Nanobody design against a Gemmiger transcriptional regulator

The target is a transcriptional regulator from Gemmiger, possibly a single domain of the protein.

Target sequence: MEAQIFNQRYHSYAEIQNVPDRMRWCRYHMGLMQKEVAALVGISEGVYMGLEKARNEYYEKDVVDKLAALFHIPVQDLLDEYNAFMYNDPAKKIREYRMSLGLGTERFARKIGTSDTCVRSWENNTKLISRKSWERCFKGKIK

Starting nanobody, numbered sequentially rather than by an antibody scheme: DVQLVESGGGLVQPGGSLRLSCAASESTLSPYIIAWYRQGPGEQRELVAVILTDGSGFYADSVKGRFTISRDNAKNMVYLLMSNLRPEDTAVYYCNRANRGPWGQGTQVTVSS

Computed backbone of the complex, before any changes:
Amino acid sequence: MEAQIFNQRYHSYAEIQNVPDRMRWCRYHMGLMQKEVAALVGISEGVYMGLEKARNEYYEKDVVDKLAALFHIPVQDLLDEYNAFMYNDPAKKIREYRMSLGLGTERFARKIGTSDTCVRSWENNTKLISRKSWERCFKGKIK
Amino acid sequence: DVQLVESGGGLVQPGGSLRLSCAASESTLSPYIIAWYRQGPGEQRELVAVILTDGSGFYADSVKGRFTISRDNAKNMVYLLMSNLRPEDTAVYYCNRANRGPWGQGTQVTVSS
Repeated sequence: MEAQIFNQRYHSYAEIQNVPDRMRWCRYHMGLMQKEVAALVGISEGVYMGLEKARNEYYEKDVVDKLAALFHIPVQDLLDEYNAFMYNDPAKKIREYRMSLGLGTERFARKIGTSDTCVRSWENNTKLISRKSWERCFKGKIK
Repeated sequence: DVQLVESGGGLVQPGGSLRLSCAASESTLSPYIIAWYRQGPGEQRELVAVILTDGSGFYADSVKGRFTISRDNAKNMVYLLMSNLRPEDTAVYYCNRANRGPWGQGTQVTVSS
């Protein structure tokens, strides 16, 4: 059984260092199937399977909140670095970083290697920043 | 393992309500996560609601807003209050320790005009 093999890898929740394995730990210890967790938080089984395999680019805040509540764990345990950035107002984080440098959007875009249109779109929430763009432009620079 | 017994099923009209009960004969339920499942004709058993040890309830989308799971640890009972029932809710309903332990006989719910 997959649960029996997985439970041999870890002796405690605290030793788990990655989000997919924390999710599996919680689900296995609750005795739930992937399709059951998906149903309880209002997503498809395929989407949930993707979360357990780290295939999803972005986690919706509502889904993360429901999973954390279901699993009785802190929300932070379900967020990798990119999704932690995205969880709470990424537009504000980008704007505050730009303003800390004293730059308008055009000069800031040039400094970080993107277009003025991208910066404006991120700051006004018309487009969400992708993981690749976040890694290139902001990883290690905000917080 | 904990043997659970379901009761409270019956025949009801669409839009009606029923409360199902889940009892343990020789064990305390309070330390366990308890779930309600249902199995319709020719279908696999599916989870409809779960209640955590602290009393928090979670629901499948198909029943959300219509079903309420609760527990009364003093009476050693778990309940499923079903409201606004629909014909597609017709099934045998089971409670279980989240796919653990033996399944009971279940309780039949039939929603028909």

All structures and binding effects described here are computed predictions, not experimental measurements.

Round 1 makes the change R100M in CDR3 of the starting design, the first template, and predicted binding is weaker. The binder's Arg100 hydrogen-bonds to the backbone of target residues Tyr28 and His29, whereas methionine only grazes the target's His29 and Gly31. A hydrogen bond from the binder's Asp54 to target His72 also disappears. Methionine is long and flexible but its side chain has no hydrogen-bond donor, which probably accounts for the loss.

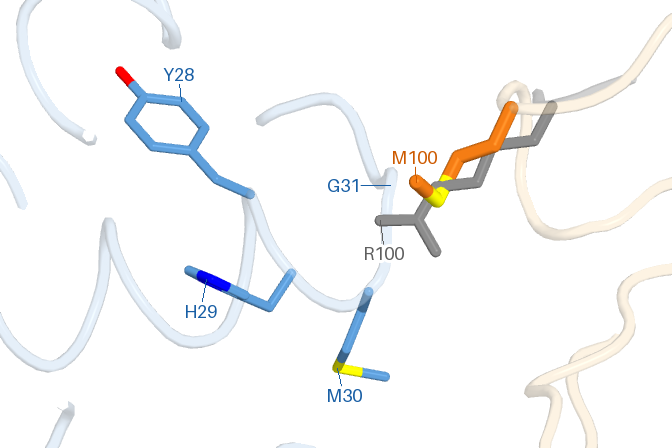
R100M near target Tyr28, His29, Met30 and Gly31, with the old side chain in gray, the new one in orange and target residues in blue. Throughout, dashed lines are the polar contacts of just the one model drawn; a bond that most other predictions lack is treated as absent in the text.

Round 2 tries I33V in CDR1. Predicted affinity is much lower. Ile33 rests against the target's Met30, a pairing of two nonpolar side chains, and with valine the nanobody cannot be placed reliably on the target. Valine is just one carbon shorter, so the contact may depend on the full reach of isoleucine.

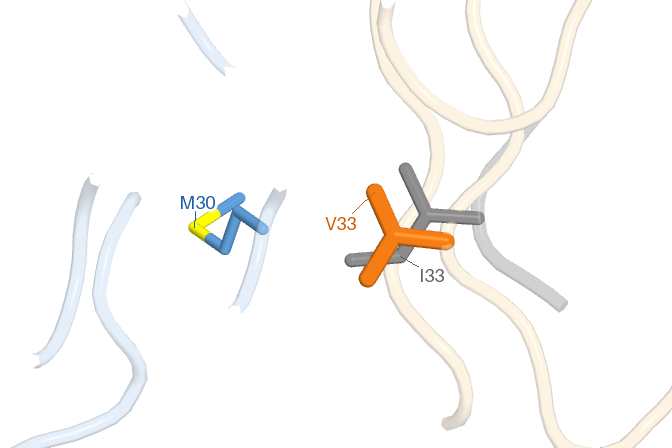
I33V beside target Met30.

In round 3, A98D in CDR3 has a strongly negative predicted effect. The small methyl group of Ala98 sits against target Gly31, while the aspartate variant has no dependable binding arrangement. A plausible reading is that the binder runs too close to this target loop to accommodate a larger, charged group.

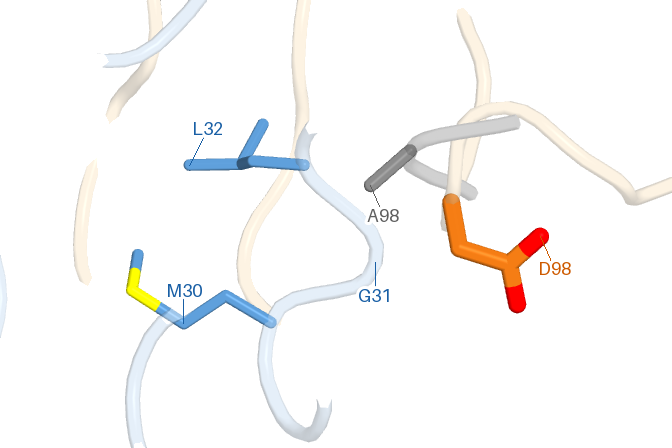
A98D beside target Met30, Gly31 and Leu32.

Round 4 tests F58Y in CDR2, and predicted binding is greatly reduced. Phe58 lies on a nonpolar helical patch formed by the target's Leu40, Ala69 and Leu70. Tyrosine adds only a hydroxyl, yet the modelled complex becomes uncertain. The patch may offer neither room nor a hydrogen-bond partner for that group.

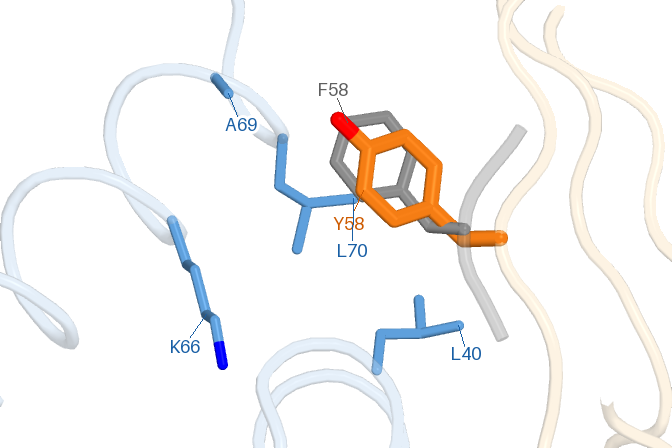
F58Y among target Leu40, Lys66, Ala69 and Leu70.

Round 5 moves one position along CDR2 with Y59W. Predicted binding is essentially unchanged, and the template stays as it is. Tyr59 only skims target Ala39 and Leu40, and tryptophan does the same. At this edge of the interface, a larger ring apparently finds nothing more to hold.

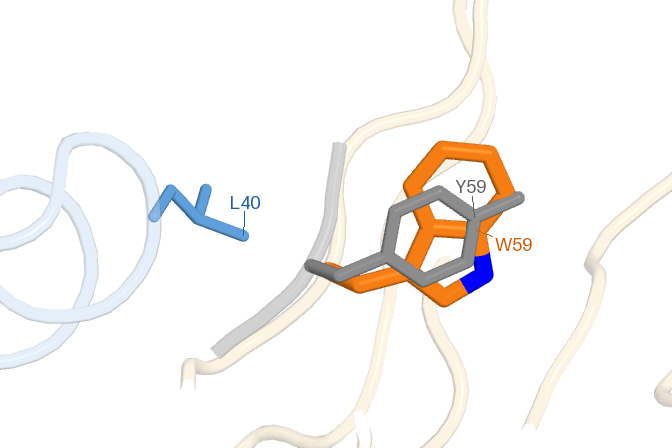
Y59W near target Leu40.

With R100I in CDR3, round 6 gives lower predicted affinity. Arginine's hydrogen bonds to the backbone of target Tyr28 and His29 cannot be made by an isoleucine side chain, and the variant's position on the target is uncertain. Together with methionine, this suggests that nonpolar bulk is a poor substitute for a long donor here.

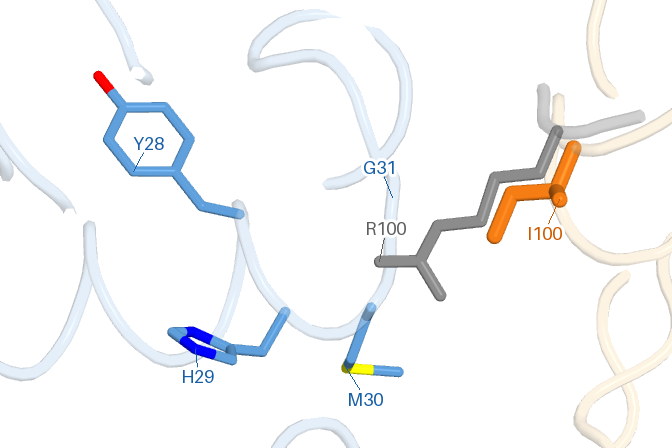
R100I near target Tyr28, His29, Met30 and Gly31.

Round 7 introduces G101D, also in CDR3, and the predicted effect is about neutral, so the change is not kept. Neither glycine nor aspartate makes a lasting contact with the target. The variant does lose the hydrogen bonds from binder Arg100 to the backbone of target Tyr28 and His29, and from binder Asp54 to target His72. The contacts do not explain why this costs so little, which is a reason for caution in crediting arginine's value to those bonds alone.

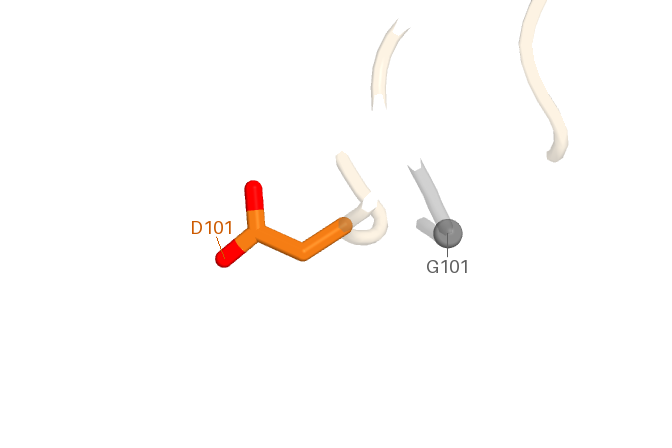
G101D, with no target residue close enough to be drawn.

Round 8 is Y59F in CDR2, which leaves predicted binding about where it was. Phenylalanine keeps tyrosine's glancing contact with target Ala39 and Leu40, so the hydroxyl seems to contribute little. The template retains Tyr59.

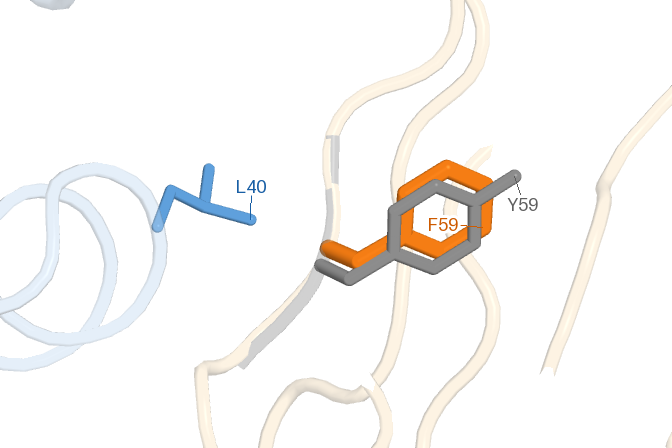
Y59F near target Leu40.

For round 9 the change is I33T in CDR1, and predicted binding is weaker. Threonine gives up isoleucine's contact with target Met30 and forms no stable replacement, and the binder's Arg100 loses its hydrogen bond to the backbone of target Tyr28. Both threonine and valine are shorter than isoleucine, consistent with a need for reach. Why the more polar threonine does less harm is not evident from the contacts.

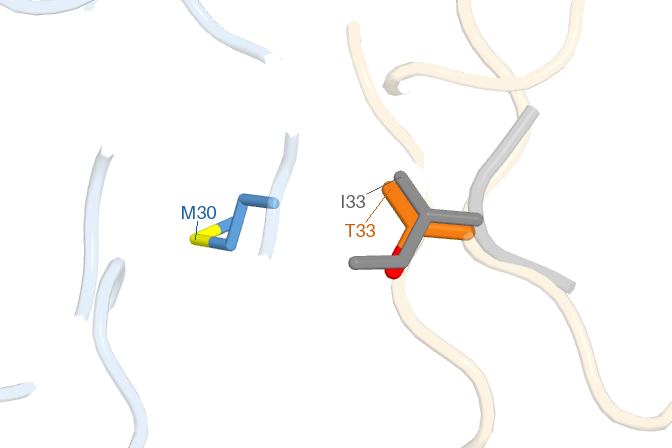
I33T beside target Met30.

Round 10 tries L52Q in CDR2, and predicted affinity is higher. Leu52 leans against target His72. Glutamine preserves that contact and adds a hydrogen bond to the backbone of target Leu70, near the end of a helix. Carbonyls in a helix's last turn often lack partners, so an amide on a flexible side chain is likely a good match. The design with Gln52 becomes the template.

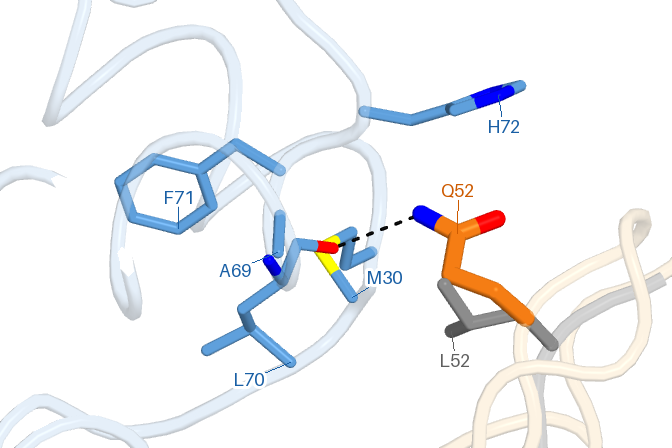
L52Q among target Met30, Ala69, Leu70, Phe71 and His72.

In round 11, predicted binding is reduced by T53N, the next position in CDR2. Thr53 makes light contact with target His72, and asparagine has no consistent contact at all. So small a difference hardly explains the result, although the branched threonine may help shape the loop that carries the binder's Gln52 and Asp54.

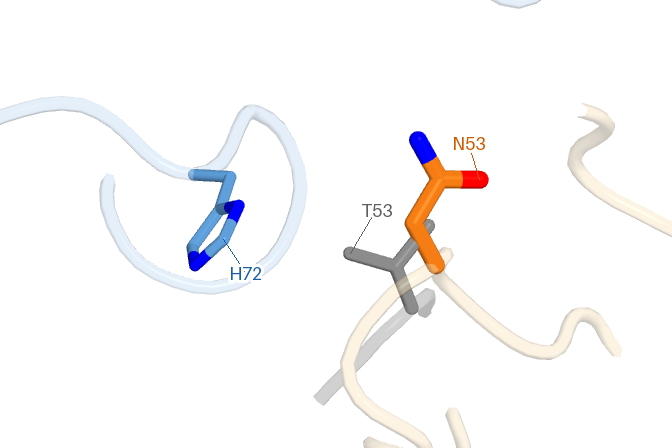
T53N near target His72.

Round 12 makes A98E in CDR3. Predicted binding is far weaker. Alanine's snug contact with target Gly31 gives way to a complex that cannot be modelled with confidence. Glutamate is longer and more flexible than aspartate but fares similarly, so crowding, negative charge or both could be responsible.

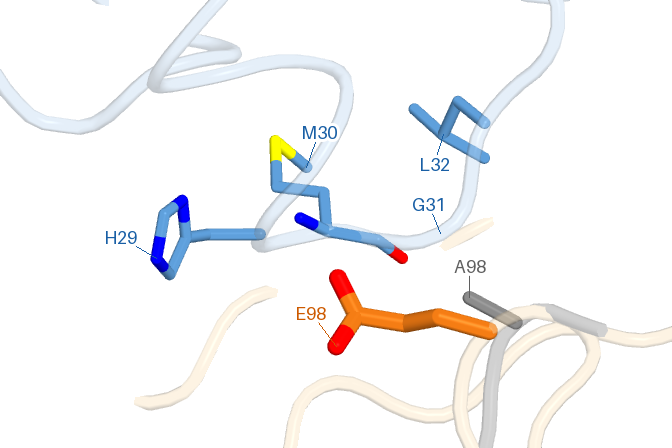
A98E, laid onto the earlier design's pose, near target His29, Met30, Gly31 and Leu32.

Round 13 tests F58L in CDR2, and the predicted effect is strongly negative. Phenylalanine covers the target's Leu40, Ala69 and Leu70, whereas the leucine variant settles into no clear position. Since leucine is also nonpolar, the patch appears to need the size or flat face of the ring as well.

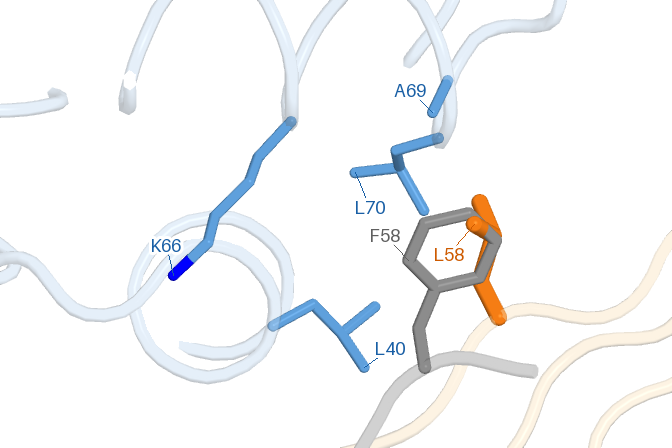
F58L among target Leu40, Lys66, Ala69 and Leu70.

Q52T in CDR2 follows in round 14, with much lower predicted affinity. Gln52 hydrogen-bonds to the backbone of target Leu70 while resting on His72, and with threonine no reliable complex emerges. Threonine can donate a hydrogen bond, but it is probably too short to reach either partner. Even the original leucine is long enough to meet His72.

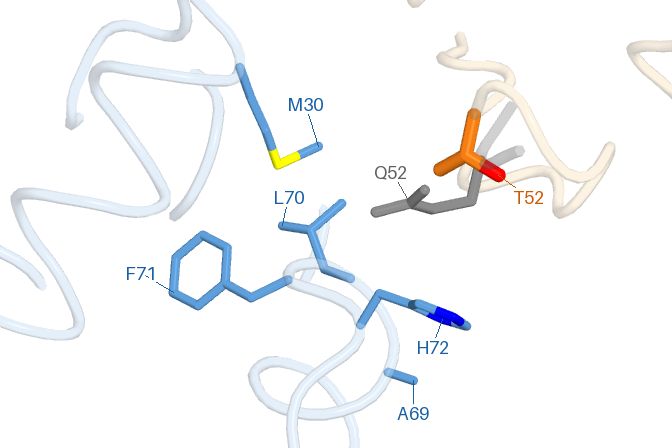
Q52T among target Met30, Ala69, Leu70, Phe71 and His72.

Round 15 repeats Y59F in CDR2, now on the template containing Gln52. Predicted binding is again about the same, and Tyr59 stays. Either ring just brushes target Ala39 and Leu40, supporting the view that this position is peripheral.

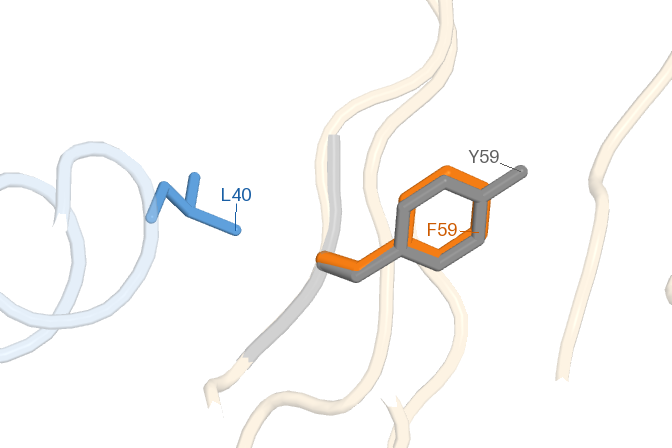
Y59F in the Gln52 template, near target Leu40.

Round 16 makes A98G in CDR3, and predicted binding is improved. Where alanine presses on target Gly31, glycine makes only faint contact with Met30, Gly31 and Leu32. The gain appears next door, where the binder's Asn99 forms a new backbone-to-backbone hydrogen bond with target Gly31. Removing the methyl group probably lets the binder's main chain move closer or turn into a better geometry, which also fits the poor results with larger side chains. Gly98 joins Gln52 in the template.

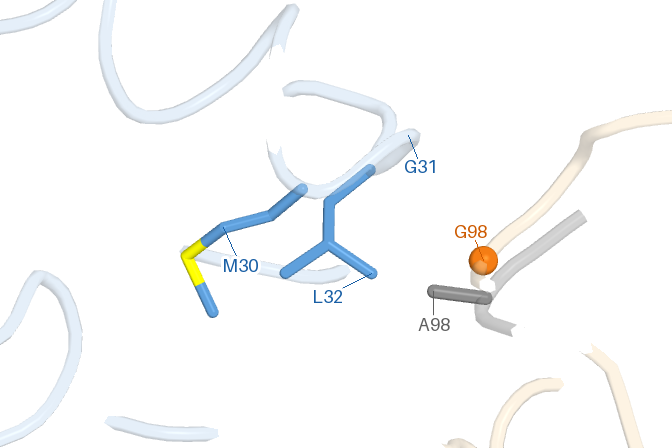
A98G beside target Met30, Gly31 and Leu32.

In round 17 the change is F58V in CDR2, and predicted binding is much weaker. In this template Phe58 lies against target Ala69 and Leu70, and with valine the binding geometry is unresolved. Valine presumably covers too little of the patch. With tyrosine and leucine also faring badly, the site seems to select for a close fit to phenylalanine.

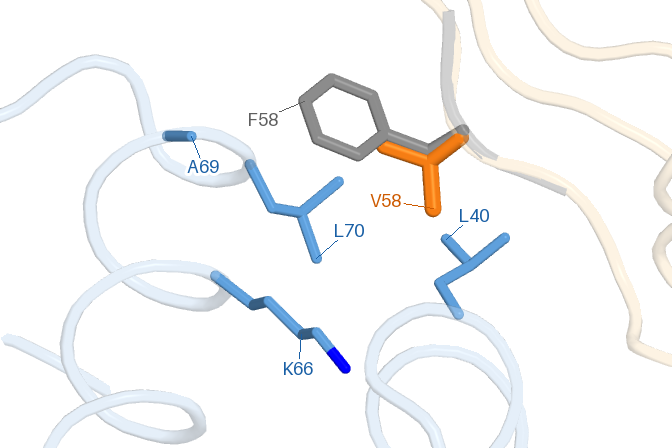
F58V, laid onto the earlier design's pose, among target Leu40, Lys66, Ala69 and Leu70.

The best design overall carries L52Q and A98G. Its predicted binding is much stronger than that of the starting nanobody, although confidence in the modelled interface is only moderate.

Final sequence: DVQLVESGGGLVQPGGSLRLSCAASESTLSPYIIAWYRQGPGEQRELVAVIQTDGSGFYADSVKGRFTISRDNAKNMVYLLMSNLRPEDTAVYYCNRGNRGPWGQGTQVTVSS

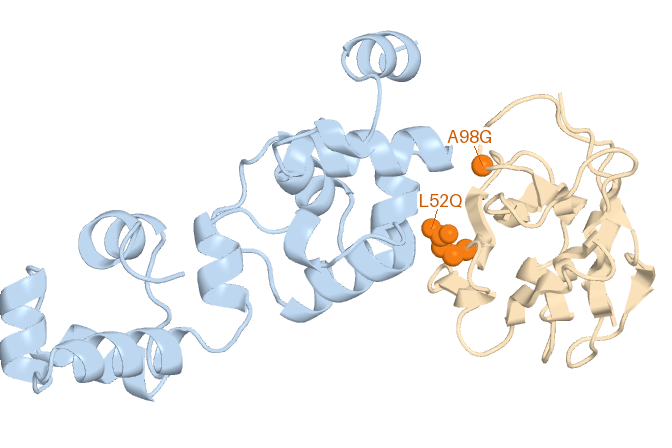
The final complex, with the target in pale blue, the binder in pale orange and the side chains that differ from the start as orange spheres.

The predictions favor a binder that combines closely fitted nonpolar contacts with hydrogen bonds to the target's backbone. On the nonpolar side, they favor phenylalanine at binder position 58, against target Ala69 and Leu70, and isoleucine at position 33, against target Met30. Smaller side chains are best avoided at both, as is an added hydroxyl at 58. The binder's framework residues Leu47, against target Glu36 and Leu40, and CDR2 residue Val50, against Leu40, extend this surface but remain untested.

On the polar side, the predictions favor glutamine at binder position 52, long enough to bond to the backbone of target Leu70 while touching His72, and disfavor the short threonine. Beside it, Thr53 is preferred to asparagine, and the untested Asp54 also lies against target His72. In CDR3, position 98 does best as glycine and poorly with an acidic side chain. Glycine appears to help the binder's Asn99, itself untested, which bonds to target Glu36 and the backbone of Gly31 and contacts Met33. Position 100 favors arginine, which reaches the backbone of target Tyr28 and His29, over methionine or isoleucine. The aromatic swaps at binder position 59 and aspartate at 101 make little predicted difference.